A tryptophan on a strand of the target, a cystatin domain-containing protein from grasses (Poaceae), marks a binding site that also takes in a helix and nearby loops.

Target sequence: MASPPPPTASPPPPSPPPPTASPPPPPSPPAWTPVTDVNDPTILQVGQFAVRIYALSTRQLKMSFLNVVSGVTQPYNGGYNYRLVITVSGGKKAQYDAYVWGILGTMSWQLLSFTPH

Starting minibinder: EEEEETAELAKEALRLFEKFARRFERYVKRNGDDDDDDDDDDSGEFLRAAMNQFKETVDEFEKLLKSGAGGEDPFLELAEMLEMLKFLMKQMQ

Predicted complex (target, then binder):
């Protein structure tokens, strides 16, 4: 008896429909979740990836990753978007905003932007 | 099953990267000598530094494969190495 829930076309209720009404983890609303542990190995790895690709492409090879200050993640396209504030040494600024997309367990990773914070 | 396939892929990738590193070092030595009619060309120094950074990344990948734990993703590290390799290959063109 789901009288106002509009997305249900069937008559009354497959009421917890695990395969169909299970909300897929959709990126429809762009929900960003704060990074709770900035020392999580995956988060550090993403920050390091961003710095190394940026440093190489801009010929700033003295630039090195130090740590993650804060960040947010968002499920997207089978993986995650990462927006991290990172601290570096050897850069023109001490902190940068790194925006990365990737799928853990695959080689699908991209630095989307890298800008001074 | 997939872990064993990943380990074999990783070993083959490391072997190919090491072969590339040796070829690149020879390239840098030869072009550092032959391109010396304009002495403010610092491409050799940049290329040497970039190769050193690449070797460091390969070493970190080897350590990651040996430890097997720690929550790090070996595929992300491999993707990083691939991007660095693409960049270095363009410098050799």
């Amino acid at each position: 008896m789901a009288s106002p829930p509009p997305p249900t076309a069937s008559p009354p209720p497959p009421s917890p429909p695990p395969p169909t009404a299970s909300p897929p983890p959709p990126p429809s609303p762009p929900a960003w979740t704060p990074v709770t542990d900035v020392n999580d190995p995956t988060i550090l790895q993403v920050g390091q990836f961003a710095v190394r690709i940026y440093a190489l492409s801009t010929r700033q090879l003295k630039m090195s990753f130090l740590n993650v200050v804060s960040g947010v993640t968002q499920p997207y396209n089978g993986g995650y978007n990462y927006r991290l504030v990172i601290t570096v040494s050897g850069g023109k600024k001490a902190q940068y905003d790194a925006y990365v997309w990737g799928i853990l367990g695959t080689m699908s990773w991209q630095l989307l932007s890298f800008t001074p914070h | 099953e997939e872990e064993e396939e990943t380990a074999e892929l990783a070993k083959e990738a490391l072997r190919l990267f090491e072969k590339f590193a040796r070829r690149f070092e020879r390239y840098v030595k030869r072009n550092g000598d032959d391109d010396d009619d304009d002495d403010d060309d610092d491409s050799g120094e940049f290329l040497r530094a970039a190769m050193n950074q690449f070797k460091e990344t390969v070493d970190e990948f080897e350590k990651l494969l040996k430890s097997g734990a720690g929550g790090e993703d070996p595929f992300l590290e491999l993707a990083e190495m691939l991007e660095m390799l693409k960049f270095l290959m363009k410098q050799m063109q």

The binder meets this site with its second and third helices and the loop between them. All structures and binding effects here are computed, not measured, and may be mistaken. Each round makes a mutation in the binder and compares the result with the baseline, the best design so far. Only improvements are carried forward.

## Round 1: F46L

Can leucine stand in for phenylalanine in the second helix?

Prediction: F46L greatly underperforms in silico. Binder F46 rests against target R59 and L61, whereas the leucine variant cannot be placed reliably on the target. Leucine is still hydrophobic, but it may lack the broad, flat surface that the ring offers these loop residues.

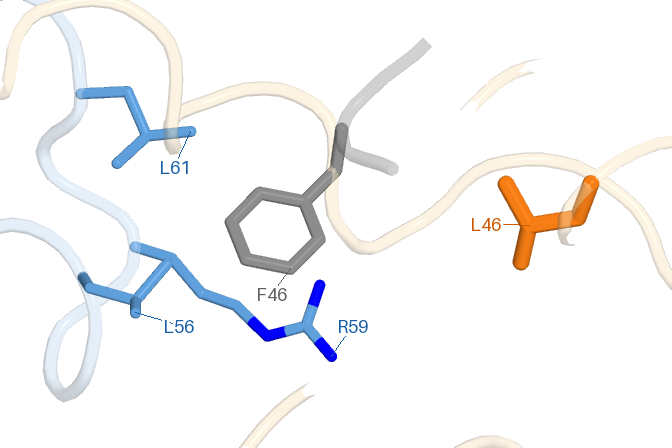
F46L laid onto the earlier pose, with the old side chain gray, the new one orange and target L56, R59 and L61 blue. Throughout, dashed lines are the polar contacts of just the one model drawn; the text goes by what most predictions agree on, which may be fewer bonds.

## Round 2: E83P

What happens when proline replaces a glutamate in the third helix?

Prediction: With E83P, the modelled interaction gets much weaker. Binder E83 lies against target I53, and after the mutation no dependable complex emerges. Proline lacks the backbone NH that helical hydrogen bonding needs, so it probably distorts the helix that supplies most of the interface.

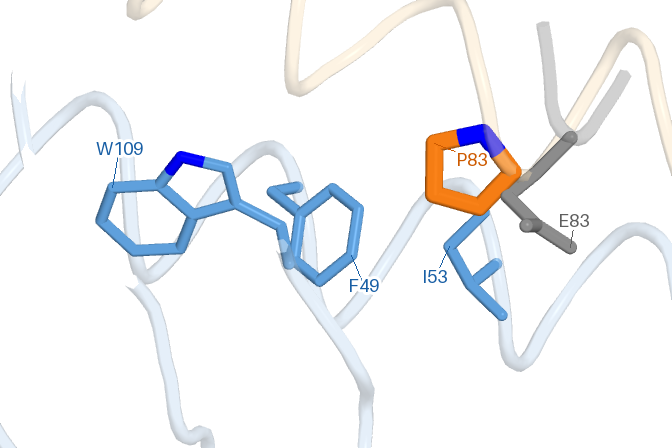
E83P with target F49, I53 and W109.

## Round 3: A79S

Does adding a hydroxyl to an alanine in the third helix matter?

Prediction: A79S is predicted to bind more tightly and becomes the baseline. Serine keeps alanine's contacts with target M107 and W109 and adds a hydrogen bond to the M107 backbone. A hydroxyl takes little room, and its new bond seems to outweigh the loss of one between the binder's G71 backbone and target T42.

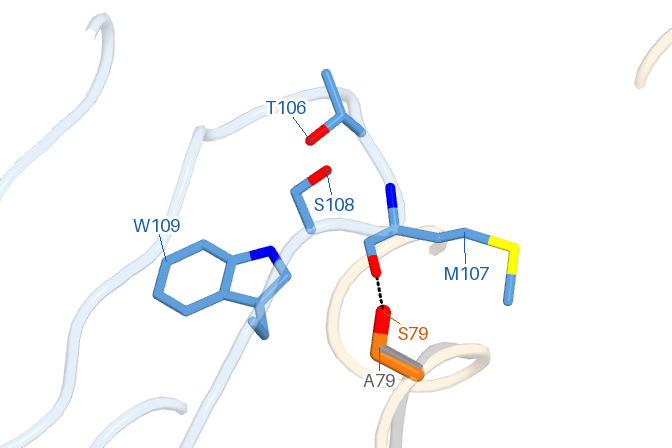
A79S beside target T106, M107, S108 and W109.

## Round 4: E60P

How does the second helix respond to proline in place of glutamate?

Prediction: Predicted binding is sharply reduced by E60P. Binder E60 forms a salt bridge with target R52, while proline makes no lasting contact. The hydrogen bond from binder T57 to that arginine also disappears. Both the missing charge and a disturbed helix could contribute.

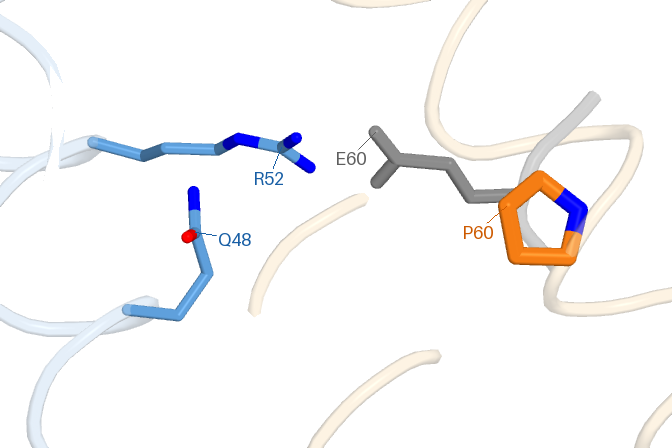
E60P with target Q48 and R52.

## Round 5: T57E

What if a threonine in the second helix becomes negatively charged glutamate?

Prediction: T57E is predicted to be strongly deleterious. The threonine's hydrogen bond to target R52 gives way to packing and a salt bridge, while binder F87 loses contact with target S57. The new contacts do not explain so large a drop, though a third carboxylate might crowd an arginine already paired with binder E60 and E80.

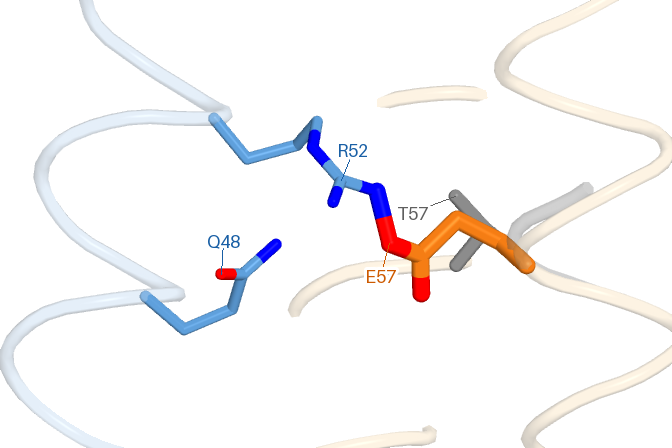
T57E near target Q48 and R52.

## Round 6: A50V

How does valine compare with alanine at this position in the second helix?

Prediction: The A50V variant is predicted to bind far more weakly. Alanine only grazes target L56 and L61. Valine presses against both, but binder F87 parts from target S57. The branched side chain may wedge the surfaces apart, and valine also suits helices less well than alanine does.

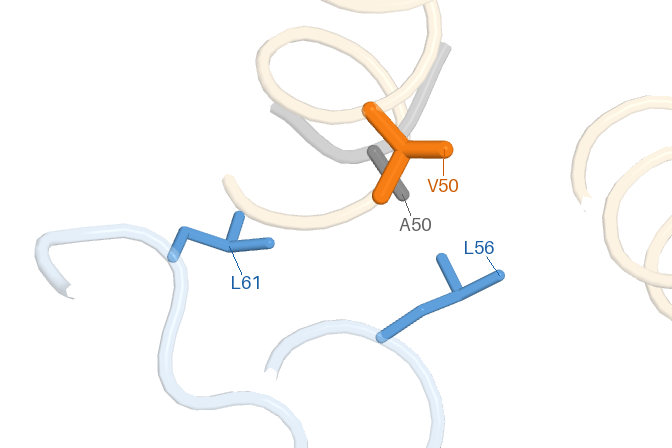
A50V alongside target L56 and L61.

## Round 7: D73L

What follows when an aspartate in the connecting loop turns into leucine?

Prediction: D73L underperforms in silico by a wide margin. Binder D73 touches target L104, hydrogen-bonds to the target's G105 backbone and uses its own backbone to bond with target Q45. Leucine keeps none of this.

Elsewhere, binder E60 and E72 let go of target R52 and Q45, while binder E77, E80 and E83 pick up target Q45, Q48 and F49, respectively. Such a broad rearrangement suggests that the aspartate helps set the binder's position.

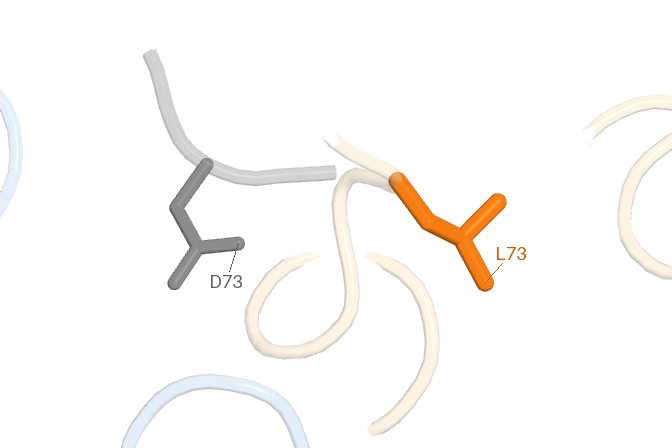
D73L, with the old binder laid onto the new pose and no target residue near enough to draw.

## Round 8: S43N

Does exchanging serine for the longer asparagine in the second helix make a difference?

Prediction: S43N leaves predicted binding essentially unchanged and is not kept. Serine has no stable partner on the target. Asparagine hydrogen-bonds to target R59, and binder Q91 now does too. Bonds at the edge of an interface compete with water, which may be why these bring no clear gain.

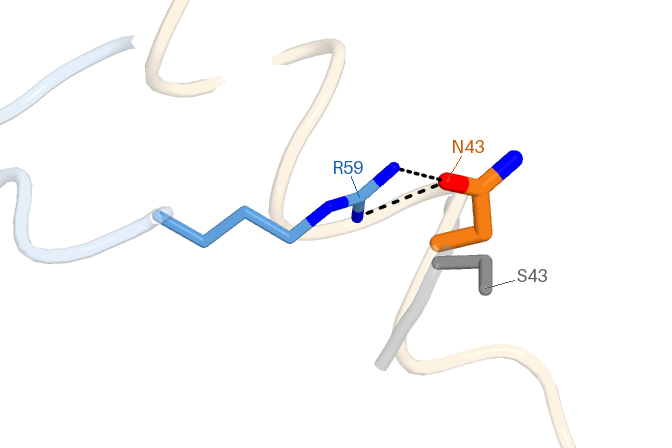
S43N with target R59.

## Round 9: F46M

Can flexible methionine take the place of phenylalanine in the second helix?

Prediction: The modelled interaction gets far weaker with F46M. Where the ring meets target R59 and L61 in the baseline, the variant yields no trustworthy arrangement to inspect. Leucine and methionine fare alike, suggesting that this position needs aromatic shape or bulk as well as hydrophobicity.

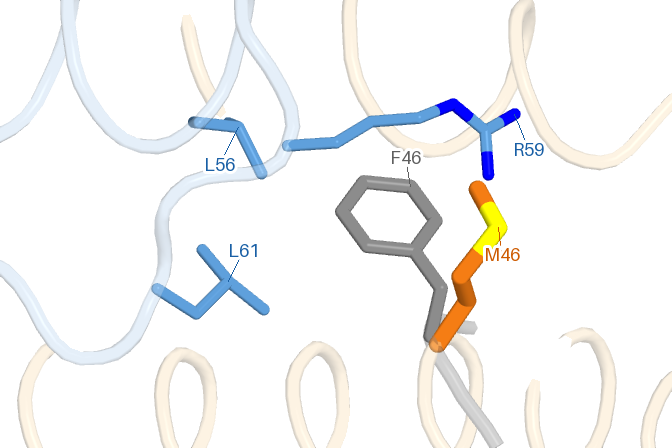
F46M laid onto the earlier pose, with target L56, R59 and L61.

## Round 10: E72K

What does reversing a charge in the connecting loop do?

Prediction: E72K is predicted to be roughly neutral, so glutamate stays. Both side chains lie against target Q45. That partner is uncharged, and the contact plausibly depends on the methylene groups that glutamate and lysine share more than on their charged tips.

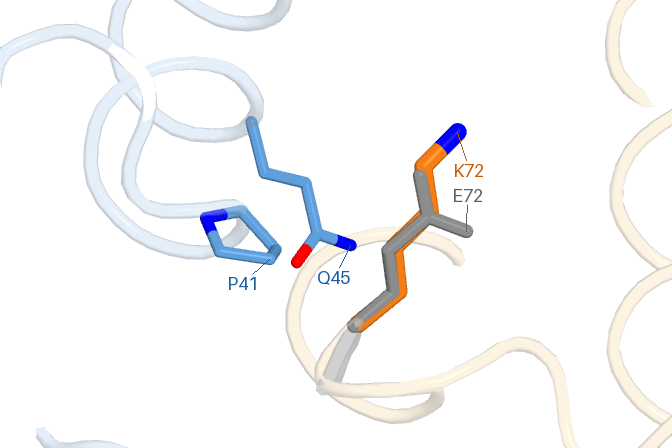
E72K beside target P41 and Q45.

## Round 11: L76A

What is the effect of shortening a leucine in the third helix to alanine?

Prediction: L76A is predicted to bind much more weakly. Binder L76 nestles among target Q45, V46, F49 and W109, bridging the target's helix and strand. With alanine, the binder's placement becomes uncertain. A lone methyl group probably leaves this largely hydrophobic hollow unfilled.

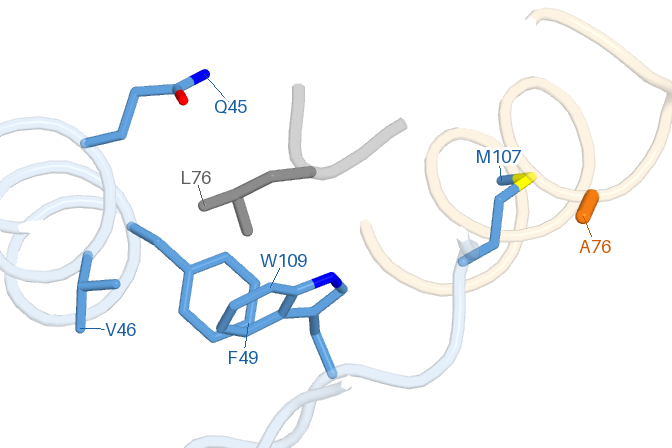
L76A laid onto the earlier pose, among target Q45, V46, F49, M107 and W109.

## Round 12: A49Y

How does the design fare with tyrosine replacing an alanine in the second helix?

Prediction: Predicted binding is greatly reduced with A49Y. In the baseline, alanine only brushes target L61. Tyrosine packs against it, as does binder E45, while binder E56 gains a salt bridge to target R52 and binder Q91 a hydrogen bond to target R59. These added contacts leave the outcome unexplained, though the large ring may be awkward to accommodate.

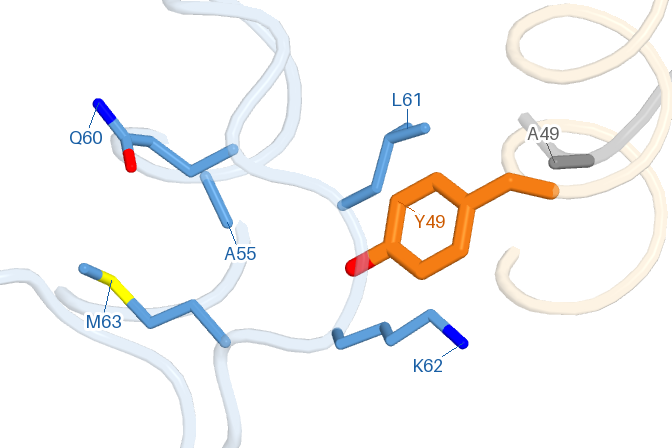
A49Y with target A55, Q60, L61, K62 and M63.

## Round 13: Q53I

What if a polar glutamine in the second helix becomes hydrophobic isoleucine?

Prediction: Q53I underperforms in silico, though less severely than A49Y. Isoleucine retains glutamine's contact with target R52 and adds target L61. Binder A49 and Q91 also engage target L61 and R59, respectively, but binder F87 loses target S57. The contacts give no clear cause, although branching near the backbone may suit the helix poorly.

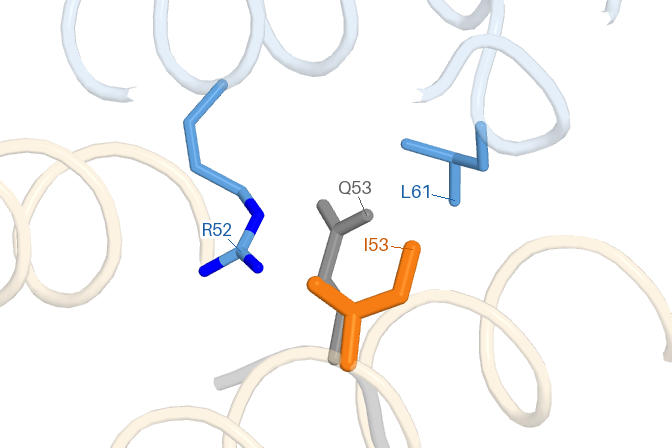
Q53I near target R52 and L61.

## Round 14: S79M

How does methionine compare with the serine now in the third helix?

Prediction: S79M is predicted to be highly deleterious. Serine sits against target M107 and W109 and bonds to the M107 backbone, while the methionine variant has no convincing bound structure. Alanine also lacks the hydroxyl yet fits here, so excess size is the likelier problem.

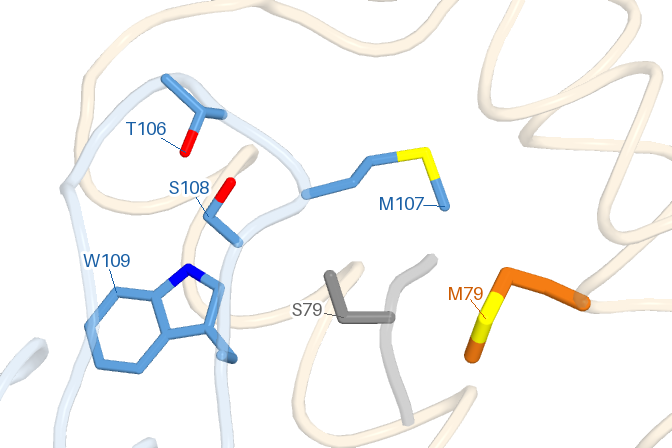
S79M laid onto the earlier pose, beside target T106, M107, S108 and W109.

## Round 15: E83Q

What happens when a glutamate in the third helix is swapped for its amide, glutamine?

Prediction: E83Q outperforms the baseline in silico and is carried forward with A79S. Whereas glutamate touches target I53, glutamine lies against target F49 and hydrogen-bonds to the backbone of target W109. An amide can donate a hydrogen bond and is easier to bury than a charge, which probably suits this aromatic patch.

Binder A49 also settles against target L61, and binder Q91 bonds to target R59. The bond from binder T57 to target R52 is lost, so it appears dispensable.

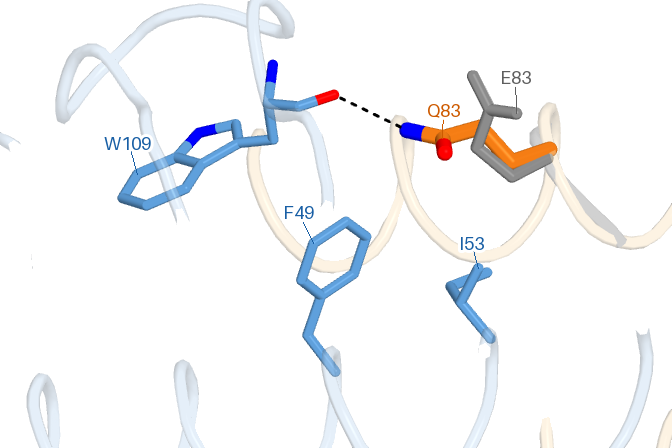
E83Q with target F49, I53 and W109.

## Round 16: F87V

Can compact valine substitute for a phenylalanine further along the third helix?

Prediction: F87V makes the modelled interaction much weaker. Binder F87 spans target L56 and S57, but valine reaches only L56. Binder L88 gains contact with that same leucine, apparently without making up for the ring's reach and surface.

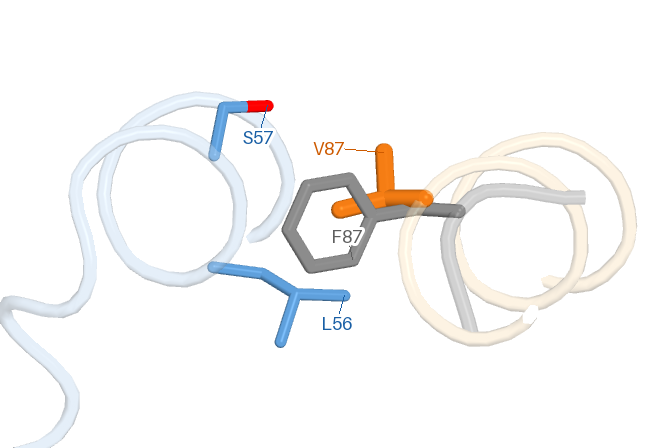
F87V beside target L56 and S57.

## The resulting design

The best design overall is A79S+E83Q. It is predicted to bind far more tightly than the starting minibinder, and its interface is modelled with confidence.

Final sequence: EEEEETAELAKEALRLFEKFARRFERYVKRNGDDDDDDDDDDSGEFLRAAMNQFKETVDEFEKLLKSGAGGEDPFLELSEMLQMLKFLMKQMQ

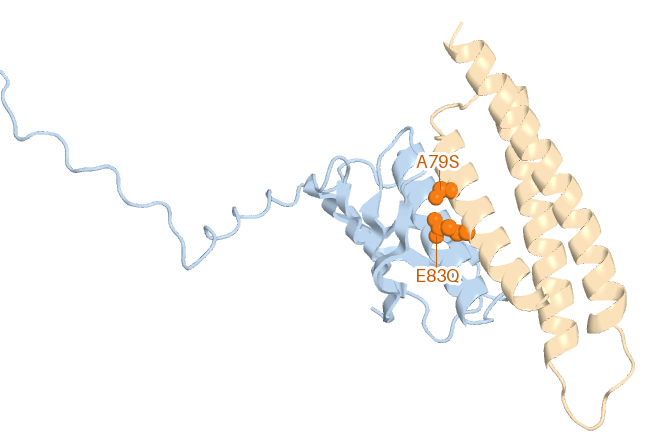
The whole final complex, with the target pale blue, the binder pale orange and the A79S+E83Q side chains as orange spheres.

## What this target wants from a binder

The predictions favor well-fitted hydrophobic anchors: leucine at binder position 76 against target V46, F49 and W109, and phenylalanines at binder positions 46 and 87 along the target stretch from L56 to L61. Binder F75, L78 and L82 surround target M107, and binder M84 meets target L56, though these positions are untested.

They also favor polar groups that reach the target's backbone: aspartate at binder position 73 for G105, a small serine at 79 for M107 and a neutral glutamine at 83 for W109. Binder E60 and the untested E80 pair with target R52. Binder positions 43 and 72 tolerate the polar alternatives tried, without gain.

The predictions argue against smaller anchors, prolines within the contacting helices, leucine at binder position 73, another acid at 57, isoleucine at 53 and added bulk at 49, 50 or beyond serine at 79. Extra contacts alone are a poor guide. Both predicted gains come from modest changes that keep a side chain close to its original size while adding a hydrogen bond to the target's backbone.